# A nanobody interface on a Variovorax glutathione peroxidase

A single leucine, set in a loop of the target, lay against much of the starting nanobody's CDR3. The target was a glutathione peroxidase from Variovorax, possibly just one domain of it, and the site combined hydrophobic side chains with several acidic ones. All structures and binding effects described here came from computational prediction, not from laboratory tests.

Target sequence: MTDATERPPLPDRLSTDARSPFHLPTAFEHEIGIRFNGKERLDVEEYCISEGWIKVPAGKTVDRKGHPLLLKLKGAVEVYYR

Starting nanobody: QVQLQESGGGLVQAGGSLRLSCAASGRTDYVEIVGWFRQAPGKEREFVAAIRWDYGNTKYVDSVKGRFTISRDNSKNTVYLEMNSLKPEDTAVYYCGAARPSIAFEFREEIVVYWGQGTQVTVSS

Modelled complex:
């Protein structure tokens, strides 16, 4: 079989968090690009196309346990394999 | 925090090989992408290679493809850069860098949160 089925379609929502139901490990075996409001972003840790948001690190801001905090930014999301 | 310790640099003749190591310690669960940059005297630091810790996929700058191999050893929290067919143009200080998990696999300096101290690689003609 050709490898057309070896790269899963990029889902509507994808998370880097292995505990998330939106985590799809096979997608991360490939190069993924993301544009947010038409501009490339390199720091996206989760996205949702239909709801129109991305989650990115809040700089150096951490929660009470010292874990990095994420911001949800609303806007147009475009994802693709490189 | 995360500490990155490079080793394996040195002097080698053109056509030779070196293996760099980057040992990570501390709160390494906060980082996912690890890789190498290099800086020659008077030049900007440039991307060389990167690997996703959990997935093992890799990326290289065009000038090193086919000559350099990046790999990881999860049991030692260590990333390696195996450099073959070295050229004088590869002479630089090589820095290990680490970044947070991200969906995009584009390893640029702007997303690097931890840096090693650098190791010198010198390739004589």
């Amino acid at each position: 079989m050709t490898d057309a089925t070896e790269r899963p379609p990029l889902p509507d929502r994808l998370s880097t968090d292995a505990r998330s139901p939106f985590h799809l490990p096979t997608a991360f075996e490939h190069e993924i690009g993301i544009r947010f409001n038409g501009k490339e972003r390199l720091d996206v840790e989760e996205y949702c196309i239909s709801e129109g948001w991305i989650k990115v690190p809040a700089g150096k801001t951490v929660d009470r346990k010292g874990h990095p905090l994420l911001l949800k930014l609303k806007g147009a999301v475009e994802v693709y394999y490189r | 925090q995360v500490q990155l310790q490079e080793s394996g640099g040195g002097l080698v003749q053109a056509g030779g090989s070196l293996r760099l190591s980057c040992a990570a310690s501390g709160r390494t669960d906060y980082v996912e992408i690890v890789g190498w940059f290099r800086q020659a005297p008077g030049k900007e630091r440039e991307f060389v290679a990167a690997i996703r810790w959990d997935y093992g996929n890799t990326k290289y700058v065009d000038s090193v493809k086919g000559r350099f191999t990046i790999s990881r050893d999860n049991s030692k929290n260590t990333v390696y850069l195996e450099m073959n067919s070295l050229k004088p143009e590869d002479t630089a200080v090589y820095y290990c860098g680490a970044a947070r998990p991200s969906i995009a696999f584009e390893f640029r300096e702007e997303i690097v949160v931890y840096w090693g101290q650098g190791t010198q690689v010198t390739v004589s003609s």

Numbering runs sequentially along each chain, with no antibody scheme. The leucine was the target's L42. Each mutant was made from the baseline, meaning the best design up to that point, and compared with it.

## CDR3 and its neighbouring loops

The first mutant combined R52I in CDR2 with R100K and S102H in CDR3. The predicted verdict was greatly reduced binding. The binder's R100 had formed a salt bridge with the target's E45 and rested on P57 and P68, while R52 and S102 made only glancing contacts. Lysine kept the charge at position 100, but no reliable pose emerged, and the blame could not be assigned to one replacement. The starting design remained the baseline.

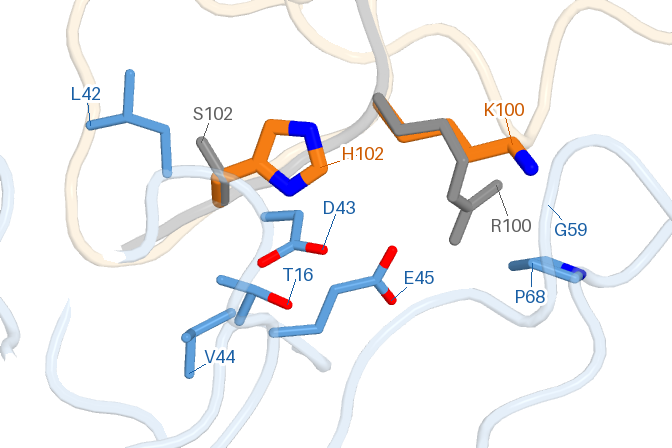
R100K and S102H near the target's T16, D43, E45 and P68, with old side chains in gray, new ones in orange and target residues in blue. Only one of the repeated predictions is pictured each time, with dashes for its possible hydrogen bonds; the discussion ignores those that don't recur across predictions.

The next mutant carried R27N in CDR1 with E106F and E110L in CDR3. Their predicted effect on binding was negative. The binder's residue 27 still grazed the target's K65, but F106 lay against E31 where E106 had touched L42. The binder's L110, R108 and I111 were also out of contact with L42. This retreat from the leucine may explain the result, and the set was dropped.

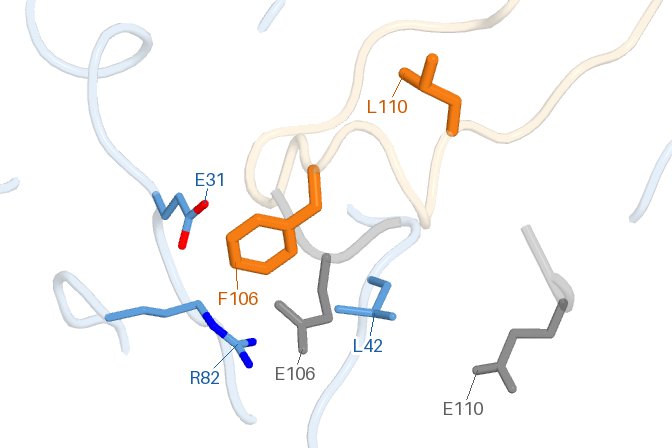
E106F and E110L with the target's E31, L42 and R82.

N57S in CDR2 with I103Y and R108K in CDR3, compared with the baseline, produced much looser predicted binding. The binder's I103 had nestled among the target's L14, F28, I32, I34, V44 and Y47, with a backbone-to-backbone hydrogen bond to V44. N57 had bonded to the backbone of the target's F28, and R108 had leaned on L42. The discarded mutant could not be placed with confidence. A bulky, polar-tipped tyrosine might have fitted the hydrophobic pocket poorly, though it was not tested alone.

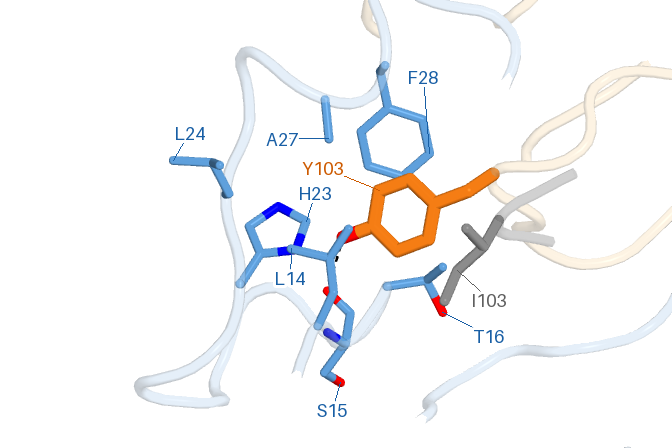
I103Y with target residues including L14, T16, H23 and F28.

## CDR2 and the surface around the target's F28

Binding after Y55F in CDR2 was predicted to be about unchanged. Removing the hydroxyl cost a hydrogen bond to the target's H23, but the ring stayed against P25 and F28, and the binder's S102 gained contact with D43. The ring therefore appeared to matter more than its hydroxyl. The baseline kept tyrosine.

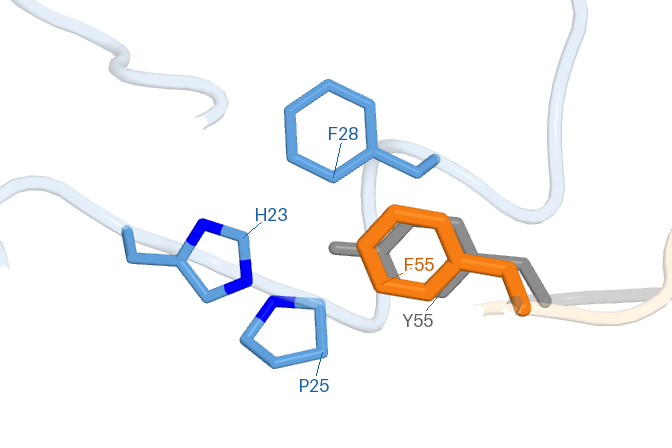
Y55F beside the target's H23, P25 and F28.

For R52I and K59N in CDR2 with A104M in CDR3, the computed verdict was sharply reduced binding. The binder's K59 had paired with the target's E31, despite the nearby positive charge of R82, and the small A104 had sat against L42. Asparagine cannot form that salt bridge and methionine needs more room, but without a dependable pose neither explanation could be checked. None of these replacements was kept.

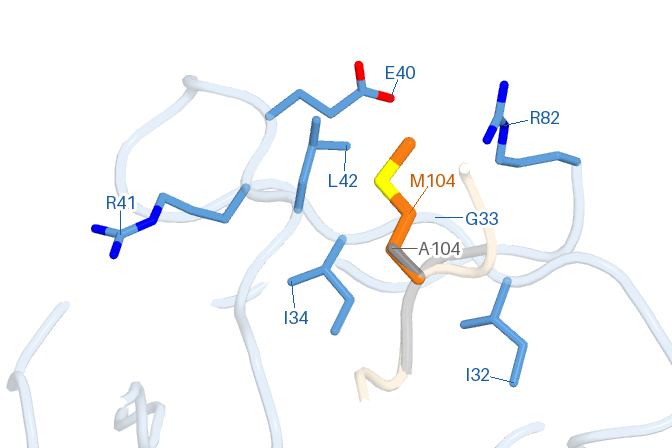
A104M among the target's I32, I34, R41 and L42.

The modelled effect of R52G in CDR2 with E110Q and I111V in CDR3 was negative. Both CDR3 positions touched the target's L42 much as before, while glycine lost the arginine's faint contact with F28. The binder's S102 gained a hydrogen bond to the L42 backbone, but its E106 came close to the target's E40, a potentially repulsive pairing. The baseline stood.

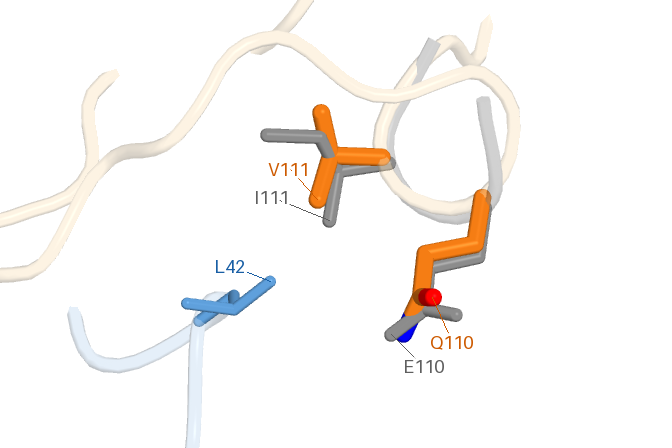
I111V and E110Q next to the target's L42.

I103S in CDR3, set against the baseline, gave far looser predicted binding. Serine is too short and polar to replace isoleucine among the target's L14, F28, I32 and Y47, and no credible pose remained. Because this replacement came alone, it pointed to the I103 side chain as an anchor of the interface. Isoleucine stayed.

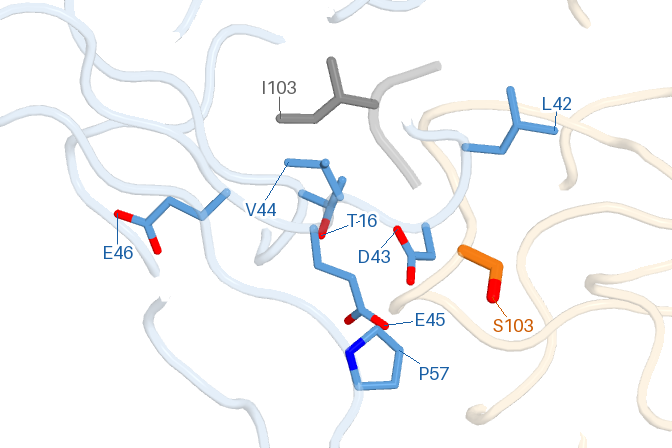
I103S laid onto the earlier design's pose, with target residues including T16, V44, E45 and E46.

Predicted binding after R52D in CDR2 was reduced. The light touch on the target's F28 disappeared, and the shifts seen in the glycine mutant recurred: the binder's S102 bonded to the L42 backbone and its E106 approached E40. So faint a lost contact hardly explained the outcome. Since every mutant lacking R52 fared worse, the arginine may have supported the binder's loops or offset the site's negative charge. It was retained.

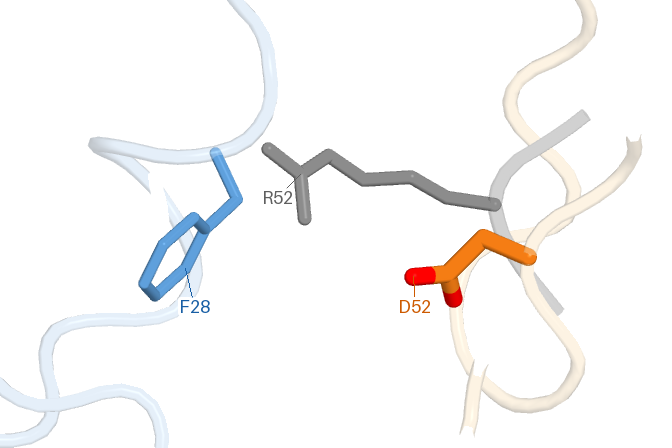
R52D near the target's F28.

## The target's proline patch and the flanks of CDR3

The predicted verdict on R100F in CDR3 was improved binding. The salt bridge to the target's E45 was gone, but the ring kept contact with P57 and P68 and extended it to K60 and V62. The binder's Y30 now lay against E45 and hydrogen-bonded to it, and S102 met D43. A broad nonpolar face apparently suited this patch better than arginine, with Y30 supplying the glutamate a polar partner. This mutant became the baseline.

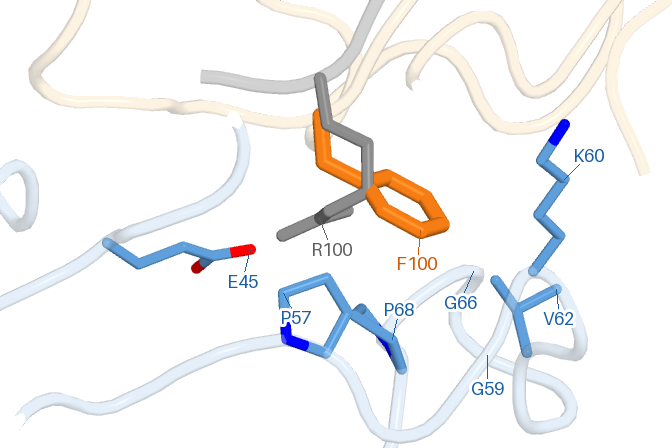
R100F with the target's E45, P57, K60, V62 and P68.

I111V in CDR3 had a neutral predicted effect on binding. Valine, one carbon smaller, still rested on the target's L42, suggesting that the extra carbon added little. The baseline was left as it was.

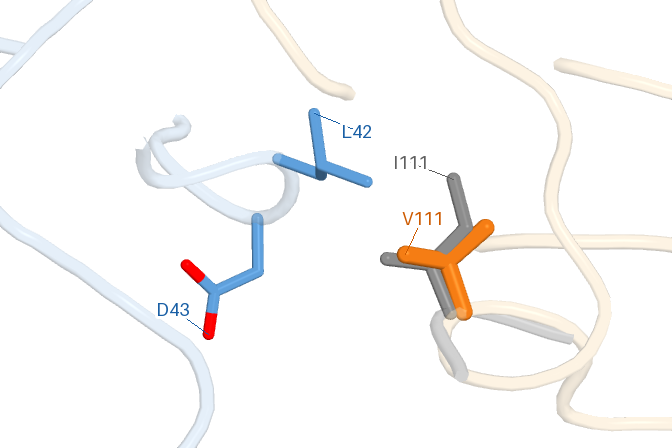
I111V beside the target's L42 and D43.

F100T in CDR3, compared with the baseline, produced much looser modelled binding. Threonine reached only the target's P68, giving up P57, K60 and V62. The binder's Y30 also left E45 and touched G66. The position evidently needed a side chain large enough to span the patch, which may in turn have helped to position Y30. Phenylalanine stayed.

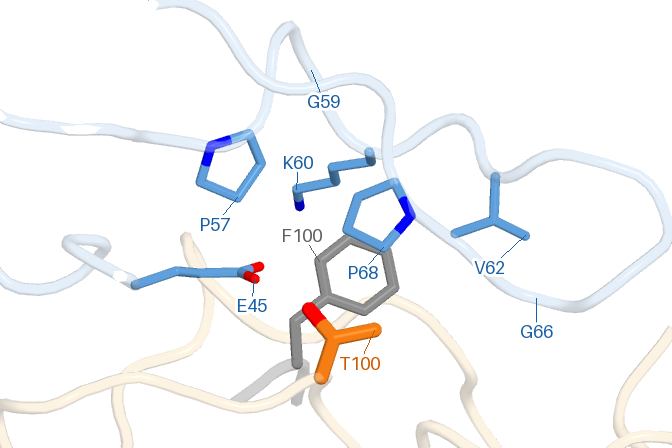
F100T with the target's P57, K60, V62 and P68.

After V112N in CDR3, predicted binding was reduced. The backbone hydrogen bond from this position to the target's K60 survived, but the binder's Y30 switched from E45 to H67, and A104 lost contact with L42. The effect thus seemed indirect, perhaps because the branched, nonpolar valine helped hold CDR3 in shape. The replacement was not adopted.

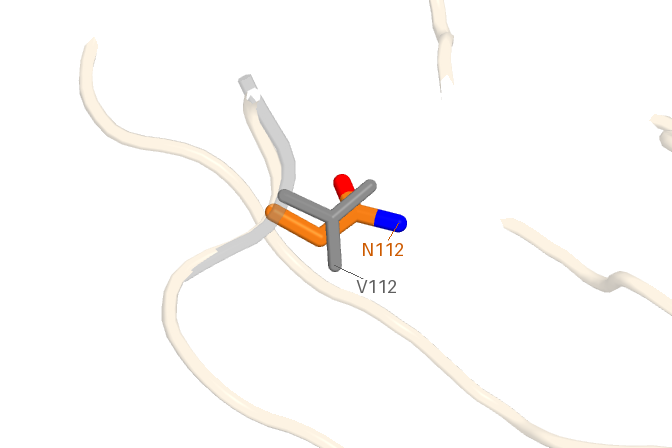
V112N, with no target residue close enough to be drawn.

The computed verdict on I111L in CDR3 was essentially unchanged binding. Leucine only skimmed the target's L42 and D43. The binder's R27 gained a hydrogen bond to the K65 backbone, while its Y30 and K59 lay less closely against the target's E45 and E31, respectively. Position 111 seemed tolerant of aliphatic side chains, and the baseline did not change.

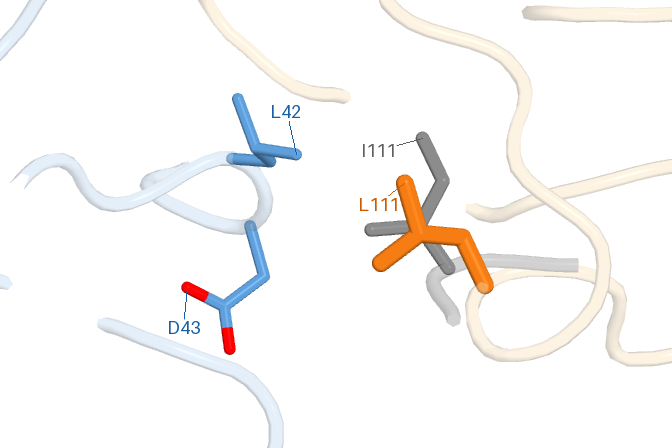
I111L near the target's L42 and D43.

## The middle of CDR3 and the target's L42 loop

The predicted effect of I103F in CDR3 on binding was strongly negative. The ring reached the target's S15 and T16 but lost F28. The backbone hydrogen bond moved from the target's V44 to I32, which also bonded to the binder's A104, and S102 left D43. The larger residue apparently forced the loop into a different seating, so hydrophobicity alone was not enough. Isoleucine was kept.

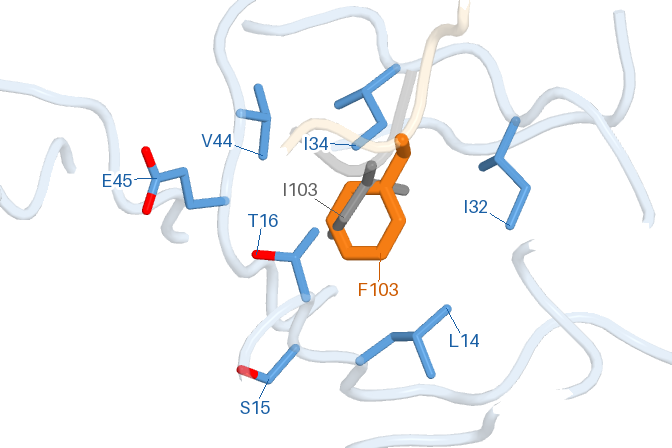
I103F among target residues including L14, T16, I32, I34 and V44.

D54S in CDR2 with F107L and I111V in CDR3 gave tighter predicted binding than the baseline. Neither position 54 nor 107 had a lasting target contact before or after. V111 still touched the target's L42, and the binder's K59 lost some contact with E31. The contacts did not explain the gain. I111V alone had been neutral, which pointed to the other replacements or to the combination. All three entered the baseline.

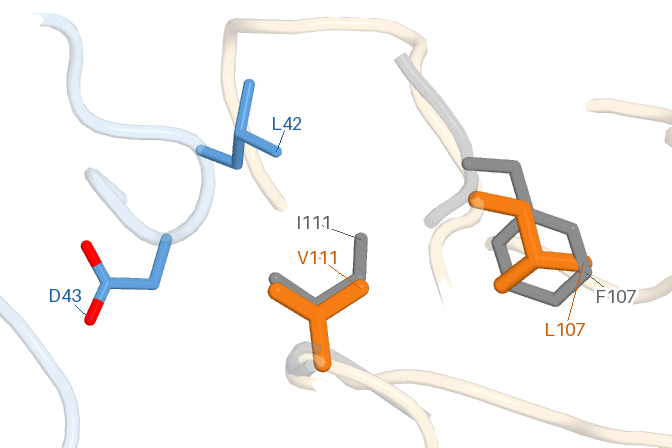
I111V and F107L with the target's L42 and D43.

Modelled binding after P101N, S102Y and V112W, all in CDR3, was greatly reduced. N101 added hydrogen bonds to the target's T16, and Y102 reached P57 as well as D43. However, W112 lost the backbone bond to the target's K60, the binder's Y30 lost its bond to E45, and R108 lost a salt bridge it had by then formed with E40. Removing a rigid proline while adding two large rings may have distorted the loop. The set was discarded.

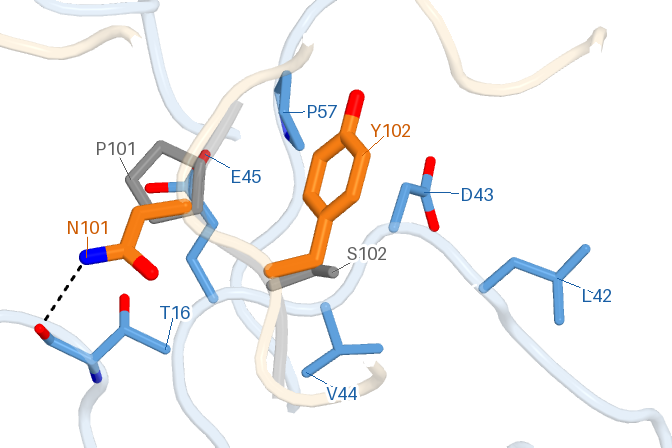
S102Y and P101N with the target's T16, D43, E45 and P57.

The predicted verdict on I33R in CDR1 was improved binding. Isoleucine had made no lasting target contact, whereas the longer arginine hydrogen-bonded to the backbone of the target's L42, as the binder's S102 now did too. The binder's I103 traded contacts with I34 and E46 for T16, K59 settled back against E31, and E106 moved away from that like charge. A long, positive hydrogen-bond donor plausibly suited a loop that also carried E40 and D43. R33 joined the baseline.

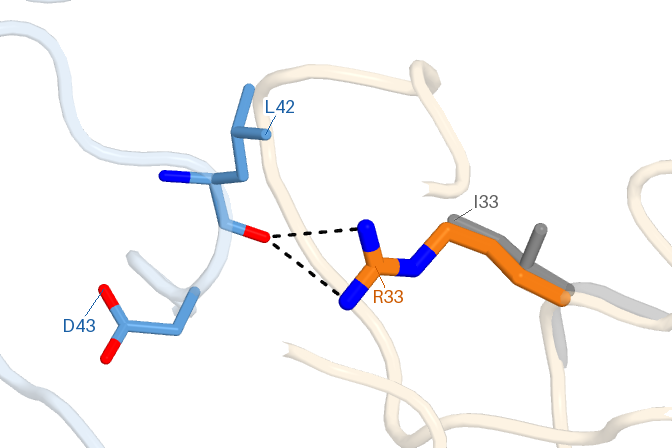
I33R with the target's L42 and D43.

Y55D in CDR2 with P101Y and S102W in CDR3 had a strongly negative computed effect on binding. The binder's Y55 had covered the target's P25 and F28, P101 had rested on T16, and S102 had touched D43 and bonded to the L42 backbone. No trustworthy pose was found. Losing the ring at 55 or crowding the residues next to I103 could each have been responsible, and the baseline was kept.

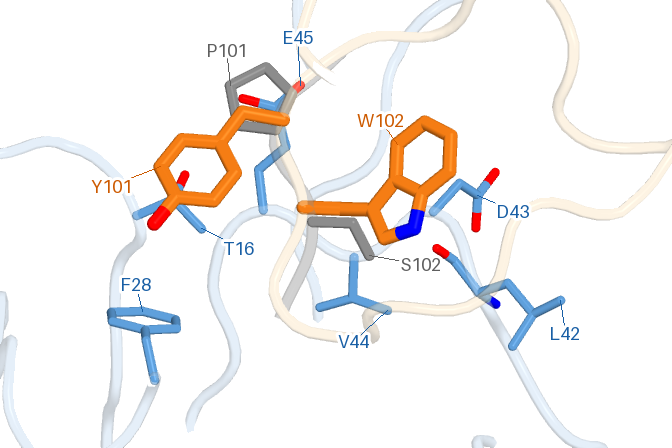
S102W and P101Y with target residues including T16, F28, L42 and D43.

## The assembled interface

The best design carried I33R, D54S, R100F, F107L and I111V. Its interface was modelled with confidence, and its predicted binding was far better than that of the start.

Final nanobody: QVQLQESGGGLVQAGGSLRLSCAASGRTDYVERVGWFRQAPGKEREFVAAIRWSYGNTKYVDSVKGRFTISRDNSKNTVYLEMNSLKPEDTAVYYCGAAFPSIAFELREEVVVYWGQGTQVTVSS

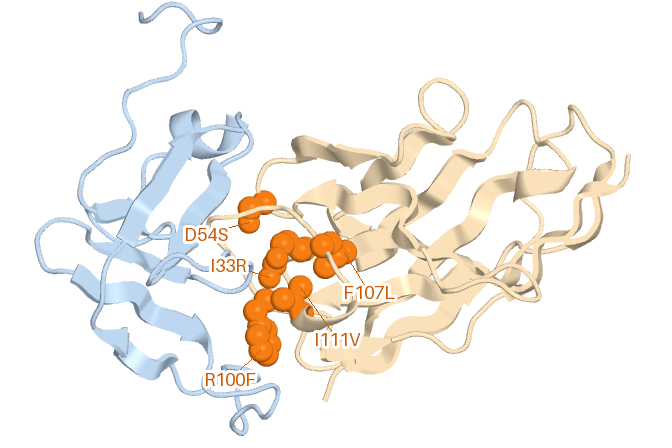
The whole final complex, with the target in pale blue, the binder in pale orange and the side chains that differ from the start as orange spheres.

## What the target wanted from a binder

The predictions favored isoleucine at binder position 103, seated among the target's L14, F28, I32 and Y47 with its backbone bonded to V44. Both a small polar residue and a larger aromatic one were heavily penalized there. At position 100 they favored phenylalanine across the target's P57, V62 and P68, over arginine or threonine, with the binder's Y30 bonding to E45.

At the target's L42 loop, they favored arginine at binder position 33, bonding to the backbone alongside S102. Position 111 accepted isoleucine, valine or leucine, and position 55 accepted either tyrosine or phenylalanine against the target's P25 and F28. The binder's N57 bond to the F28 backbone and its salt bridges from K59 to E31 and R108 to E40 were present in the final model, but these residues were never tested singly.

The predictions argued against replacing the binder's R52 or V112, although their side chains did little directly at the interface. Bulky residues at 101 and 102 also looked risky, though they appeared only in combinations. Across the mutants, extra contacts brought no predicted benefit when they came at the cost of the I103 backbone bond or the Y30 bond to the target's E45.